Target, an acyl carrier protein from Streptomyces: MTAYDTLKKIFVDDLKVPDDLIAPDATLKDIEFDSLALVELTVILERDLGVEIHEDELKELATLGDMARLVDERVAQAHA

Starting binder, a 123-residue nanobody (VHH): DVQLVESGGGLVQPGGSLRLSCAASGFTSDNYVLSWFRQAPGKEREFIGAIYRRVGLIYYADSEKGRFTISRDNSKNTLYLQMNSLRPEDTAVYYCAARVLTGRRSRDSPIYWGQGTLVTVSS

Computed backbone of the complex, before any changes:
């Protein structure tokens, strides 16, 4: 399972985002994320992947694909 | 206590295949990462890839070119490394490692190491 697939599972299972809104080119507005959802996502990412990503970093991303790339980068750093 | 025992190493010819196993036990939760590393003589330990037990993420080092596959047996707590198209430069001691994820302090969690299993790729 890739980082994108893992994020999608978190969105659907933990954050209750409808599956059909999730695509690599979707934006945070497309999935209706607010600041609370972003904070919840950061908690889940640290809990389940052991990566530290701040809400402010997530806000700067254009798409969910960009988010998956950031997660991949932080997972890589955890294994360096 | 967490225990990791590697097996399946041995002598194999170039171009051959080998499957390594890591029997893992002693975890108190399903929130941990199992990893493969290797160390060739005179070189630093090199990360190969990892599986995140709870979420199912499988992550490979960027240097990995798709010859190696990590998998897990769902009914057993066993991590596998399937190695194909082996080359002499793959000769190394292969290690299984584990880290328990504890939320905000994950980087402070200890890494548990197995004793390693030797893979020799030679004619």
């Amino acid at each position: 399972m890739t980082a994108y697939d893992t994020l999608k599972k978190i969105f659907v299972d933990d954050l209750k985002v409808p599956d059909d809104l999730i695509a690599p080119d979707a934006t945070l507005k497309d999935i209706e994320f607010d600041s609370l959802a972003l904070v919840e996502l950061t908690v889940i990412l640290e809990r389940d992947l052991g990566v530290e990503i701040h809400e402010d970093e997530l806000k700067e991303l254009a798409t969910l694909g960009d988010m998956a790339r950031l997660v991949d980068e932080r997972v890589a750093q955890a294994h360096a | 206590d967490v225990q990791l025992v590697e097996s399946g190493g041995g002598l194999v010819q170039p171009g051959g295949s080998l499957r390594l196993s890591c029997a893992a036990s002693g975890f108190t939760s399903d929130n941990y990462v199992l990893s493969w590393f290797r160390q060739a003589p005179g070189k630093e330990r090199e990360f190969i890839g990892a599986i995140y037990r709870r979420v199912g993420l499988i992550y490979y080092a960027d240097s990995e070119k798709g010859r190696f596959t990590i998998s897990r047996d769902n009914s057993k707590n066993t991590l596998y490394l399937q190695m194909n198209s082996l080359r002499p430069e793959d000769t190394a001691v292969y290690y299984c490692a584990a880290r328990v994820l504890t939320g905000r302090r994950s980087r402070d969690s200890p890494i548990y190491w197995g004793q390693g299993t030797l893979v020799t790729v030679s004619s």

The site comprises the target's N-terminus (M1, T2, T6), a helix end (R47, D48, L49) and the C-terminal helix (V75, A76, H79). The starting binder meets it mainly through CDR2, with further contacts from N31 in CDR1, F47 in the framework and L101 in CDR3. Residues are numbered sequentially along each chain, not by an antibody scheme.

All structures and binding effects here are computed predictions, not measurements. Each mutant is built on and compared with the best design so far, called the reference.

## Mutant 1: L101Y

The L101Y mutant's predicted affinity is lower than that of the reference. Binder L101 rests against target D48 and L49, whereas the tyrosine version cannot be placed on the target with confidence. The larger, more rigid ring may fit poorly against this helix end. The edit is dropped.

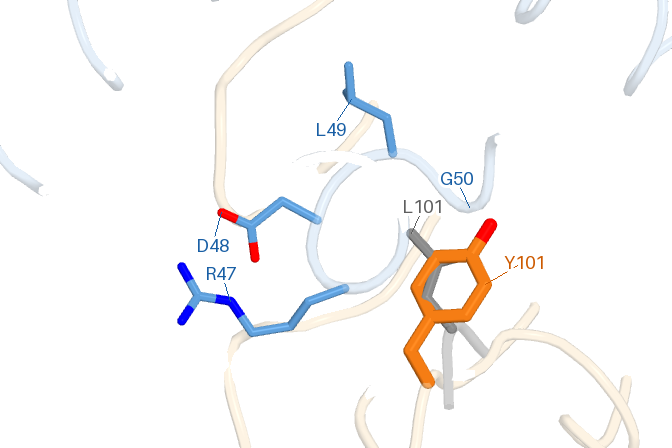
L101Y beside target R47, D48, L49 and G50, with the old side chain in gray, the new one in orange and target residues in blue. Dashes in these pictures mark polar contacts in a single prediction; the description keeps to bonds found in a majority of the models.

## Mutant 2: S109T

S109T is predicted to leave affinity about the same. Neither serine nor threonine at this CDR3 position keeps a contact with the target, so the added methyl group appears to have nothing to act on. The starting design remains the reference.

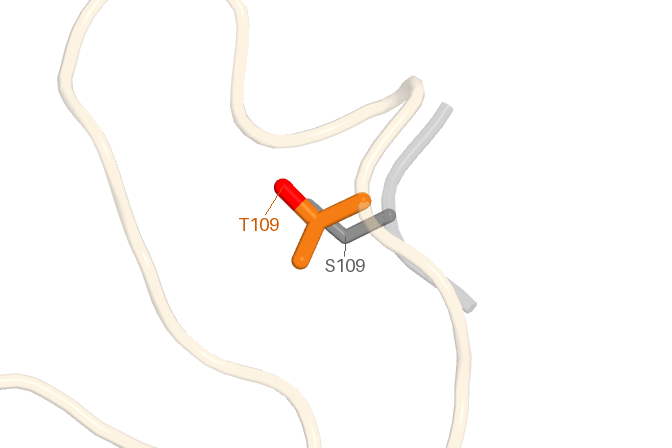
S109T, with no target residue near enough to be drawn.

## Mutant 3: L57N+S106T

The computed consequence of L57N+S106T is weaker binding. In the reference, binder L57 in CDR2 lies against target T2, L49 and V75, while S106 in CDR3 only grazes target E46 and G50. The mutant has no reliable bound arrangement. A polar amide on a largely nonpolar patch is a plausible cause, although the two edits are not tested separately. Neither is kept.

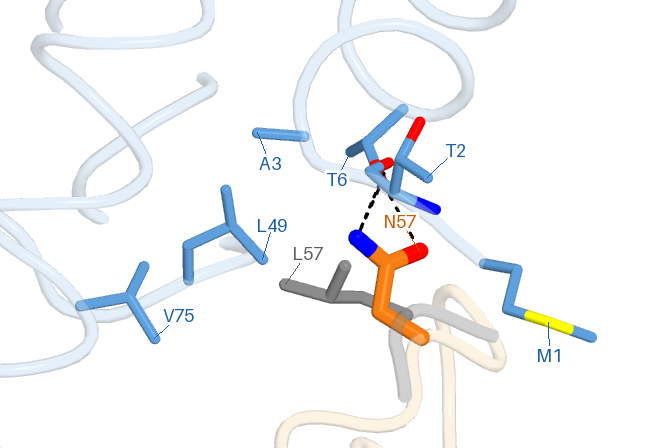
L57N among target M1, T2, A3, T6, L49 and V75.

## Mutant 4: I58T+T102D

The I58T+T102D form is expected to grip the target about as tightly as the reference. Binder position 58 keeps its main-chain hydrogen bond with target M1, and threonine adds a bond to the same residue's backbone. Binder position 102 has no lasting contact in either form, but neighboring L101 loses its contact with target D48. The gain and loss may offset each other, or both may matter little. The reference is unchanged.

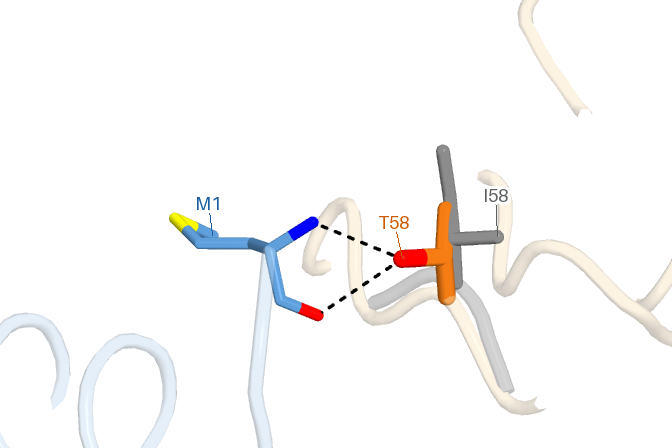
I58T next to target M1.

## Mutant 5: R99E

After R99E, the binder is predicted to hold the target far more tightly than the reference does. The contacts do not explain this: neither residue at this CDR3 position steadily touches the target, and the only change is that binder L101 no longer meets target D48. The charge reversal may act indirectly, perhaps on the shape of CDR3. This mutant becomes the reference.

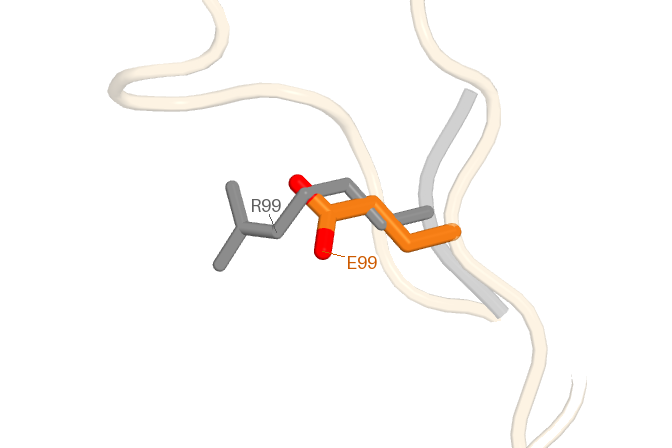
R99E, with no target residue close enough to appear.

## Mutant 6: R54D

Modelled engagement of the target falls sharply with R54D. Binder R54 in CDR2 forms a salt bridge with target D48, despite lying near the like-charged target R47. With aspartate, no dependable complex emerges. The shorter, negative side chain cannot make that bridge and would probably repel D48, outweighing any attraction to R47. R54 is retained.

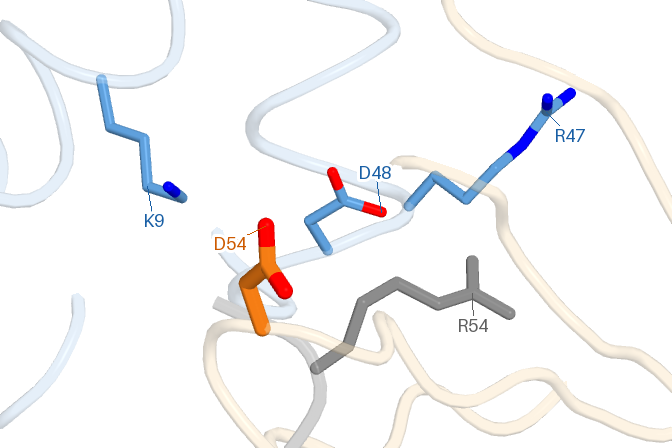
R54D near target K9, R47 and D48.

## Mutant 7: G56F

The G56F mutant's computed affinity is far below that of the reference. Glycine and phenylalanine both merely brush target M1, but their CDR2 neighbors change partners. Binder V55 gains contact with target L49 as L57 loses it, and binder I58 loses its backbone hydrogen bond with target M1. Glycine may permit a loop shape that a bulky residue disturbs. The edit is discarded.

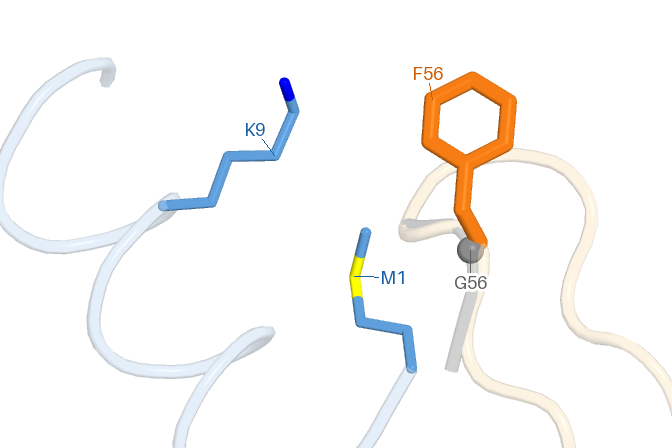
G56F with target M1 and K9.

## Mutant 8: D108Y+I111D

D108Y+I111D is predicted to enhance affinity over the reference. Binder D108 has no stable target contact, whereas Y108 lies against target H79 and forms a backbone-to-backbone hydrogen bond with target A78, linking CDR3 to the C-terminal helix. Binder position 111 has no persistent contact before or after. The tyrosine is therefore the more visible explanation, but a contribution from D111 cannot be excluded. Both edits join R99E in the new reference.

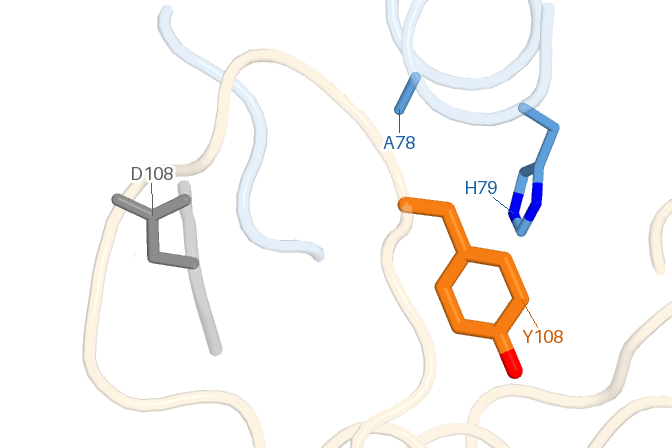
D108Y beside target A78 and H79, with the old binder laid onto the new pose.

## Mutant 9: L34M+S109T

The expected consequence of L34M+S109T is essentially preserved binding. Neither binder position 34 in CDR1 nor 109 in CDR3 engages the target consistently, with the old side chains or the new. Such conservative edits seem to leave the interface undisturbed, and they are not carried forward.

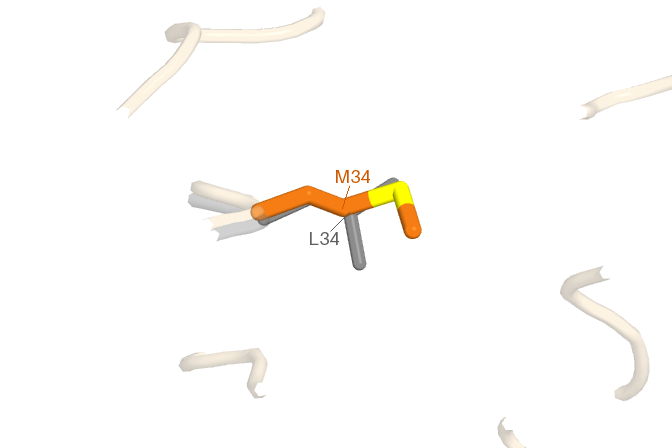
L34M, with no target residue within drawing distance.

## Mutant 10: Y59A

The Y59A form is predicted to grip the target much less tightly. Binder Y59 in CDR2 spans target V75, A76 and H79 on the C-terminal helix, and the alanine mutant finds no well-defined position on the target. A methyl group cannot cover the same surface as an aromatic ring, which probably accounts for the loss. Y59 stays.

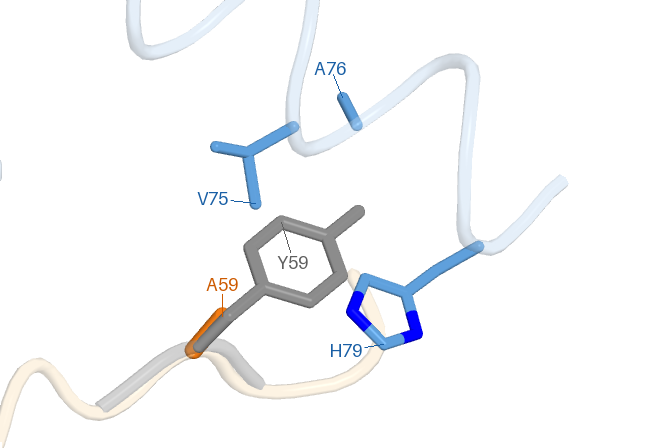
Y59A against target V75, A76 and H79, with the mutant laid onto the earlier design's pose.

## Mutant 11: Y52L+Y108D

After Y52L+Y108D, the modelled binder holds the target far more loosely than the reference does. Binder Y52 in CDR2 touches target L49 and V75 and hydrogen-bonds to target H79; leucine keeps only the L49 contact. Returning binder position 108 to aspartate removes its links to target A78 and H79.

Other binder contacts shift as well: F47 moves from target H79 to A80, V33 meets target H79, and V55 moves from target D48 to L49. Both edits remove contacts with the C-terminal helix, so either or both may be responsible. Neither is adopted.

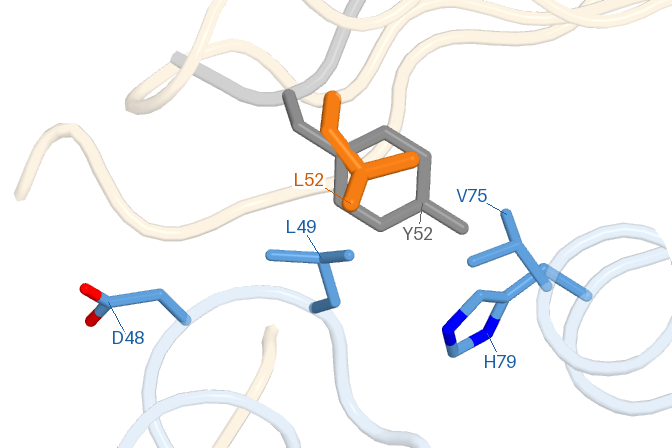
Y52L among target D48, L49, V75 and H79.

## Mutant 12: L57Y

Predicted engagement of the target strengthens with L57Y. In the reference, binder L57 sits against target T2, A3, L49 and V75. Tyrosine keeps these contacts, reaches target T6 and hydrogen-bonds to target D72, while binder G56 gains a backbone hydrogen bond with target M1. The ring apparently covers the nonpolar patch and carries a hydroxyl to its polar edge, a combination that the short asparagine of mutant 3 cannot offer. This mutant becomes the reference.

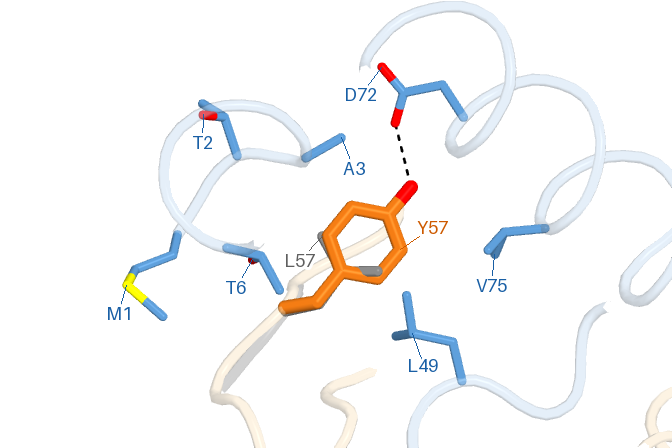
L57Y surrounded by target M1, T2, A3, T6, L49, D72 and V75.

## Mutant 13: Y52I

The Y52I mutant's expected affinity is much lower than that of the reference. Binder Y52 links target L49, V75 and H79, whereas the isoleucine mutant yields no trustworthy bound structure. The branched aliphatic side chain has no hydrogen-bonding group and probably lacks the reach to span these residues. The reference stands.

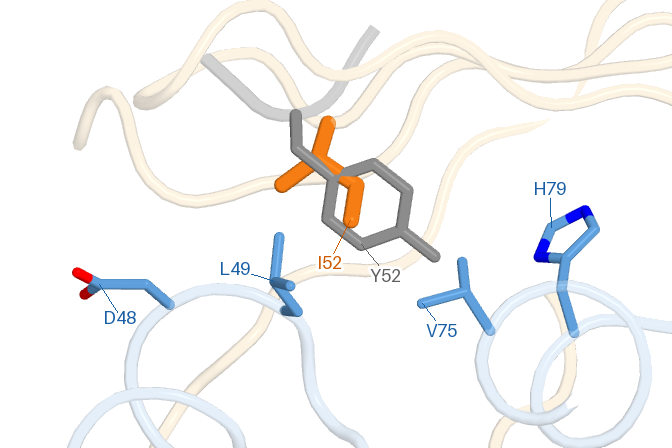
Y52I with target D48, L49, V75 and H79.

## Mutant 14: Y57L+Y108E

Y57L+Y108E is predicted to reduce affinity. Leucine at binder position 57 gives up target T6 and the hydrogen bond to D72, and glutamate at 108 loses target A78 and H79. Binder G56 also loses its bond to target M1, and binder R104 its packing and salt bridge with target E52. The result agrees with the advantage of Y57 in mutant 12, but leaves the separate cost of Y108E unknown. Both tyrosines are kept.

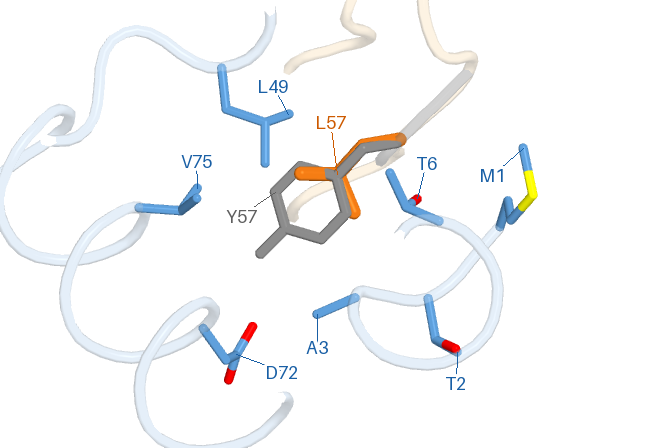
Y57L among target M1, T2, A3, T6, L49, D72 and V75.

## Mutant 15: Y52H

The modelled consequence of Y52H is weakened binding. Histidine keeps the contact with target L49 but loses V75 and the hydrogen bond to H79, suggesting that its smaller ring falls short of the C-terminal helix. Binder Y108 gains a hydrogen bond to the backbone of target L49 and packing against target A78, which may cushion the loss. The edit is not retained.

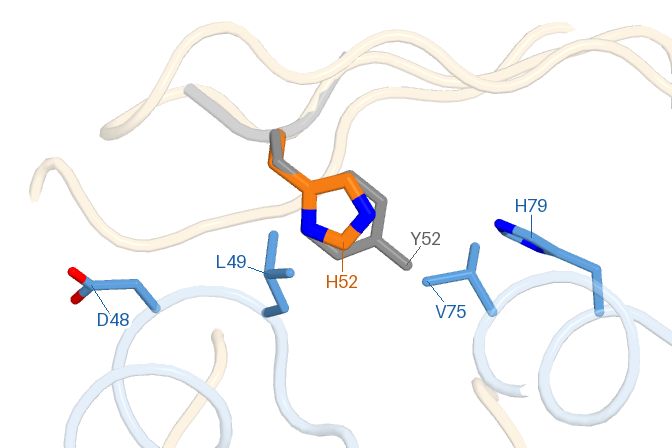
Y52H near target D48, L49, V75 and H79.

## Mutant 16: Y52F

The Y52F form is computed to grip the target far less tightly. Phenylalanine preserves the packing against target L49 and V75 but lacks the hydroxyl that bonds to target H79. In CDR3, binder R104 loses its packing against target E52, and binder R105 its backbone hydrogen bond with target G50. Together with the other edits at position 52, this suggests that packing alone is insufficient and that a polar group at tyrosine's full reach is needed. Y52 remains.

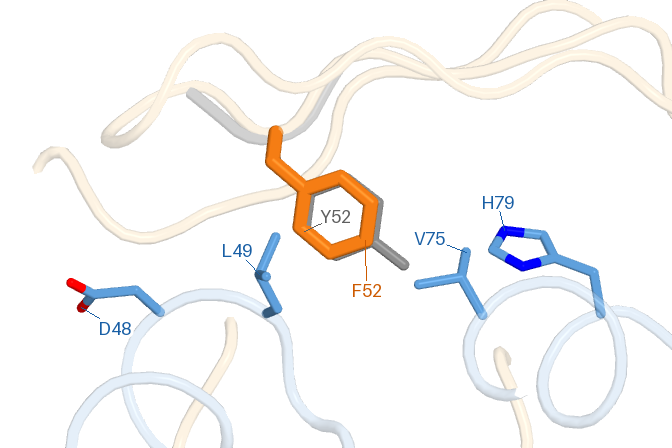
Y52F beside target D48, L49, V75 and H79.

## Final design and target preferences

The best design is mutant 12, which carries L57Y+R99E+D108Y+I111D relative to the start. It is predicted to bind far better than the starting design, with moderate confidence in the modelled interface.

Final sequence: DVQLVESGGGLVQPGGSLRLSCAASGFTSDNYVLSWFRQAPGKEREFIGAIYRRVGYIYYADSEKGRFTISRDNSKNTLYLQMNSLRPEDTAVYYCAAEVLTGRRSRYSPDYWGQGTLVTVSS

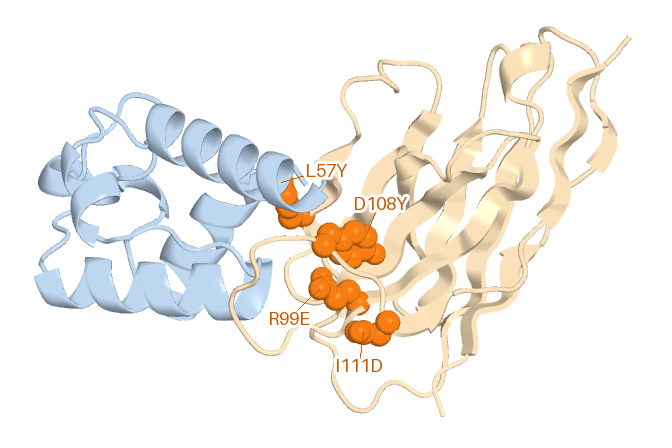
The whole final complex, with the target in pale blue, the binder in pale orange and the side chains that differ from the start as orange spheres.

The predictions favor a tyrosine-rich CDR2 covering target L49, V75 and their neighbors. Binder position 52 prefers tyrosine over every alternative tried, apparently for its hydrogen bond to target H79. Position 57 accepts leucine but does better with tyrosine, which also reaches target D72, and position 59 favors a broad ring along the C-terminal helix. Around these, the models favor a positive side chain at binder 54 facing target D48, glycine at 56, and backbone pairing of 56 and 58 with target M1.

In CDR3, the predictions favor glutamate over arginine at 99, for reasons the contacts do not reveal, and leucine over tyrosine at 101. They also favor Y108 against target H79, a gain seen only together with D111. Binder R104 and R105 contact the target loop at E52 and G50, but are not tested by any edit. The edits tried at 34, 58, 102 and 109 bring no evident benefit. The predictions argue against removing the hydroxyl at 52, reversing the charge at 54, adding bulk at 56 or 101, truncating 59 and, less certainly, placing a short polar residue at 57.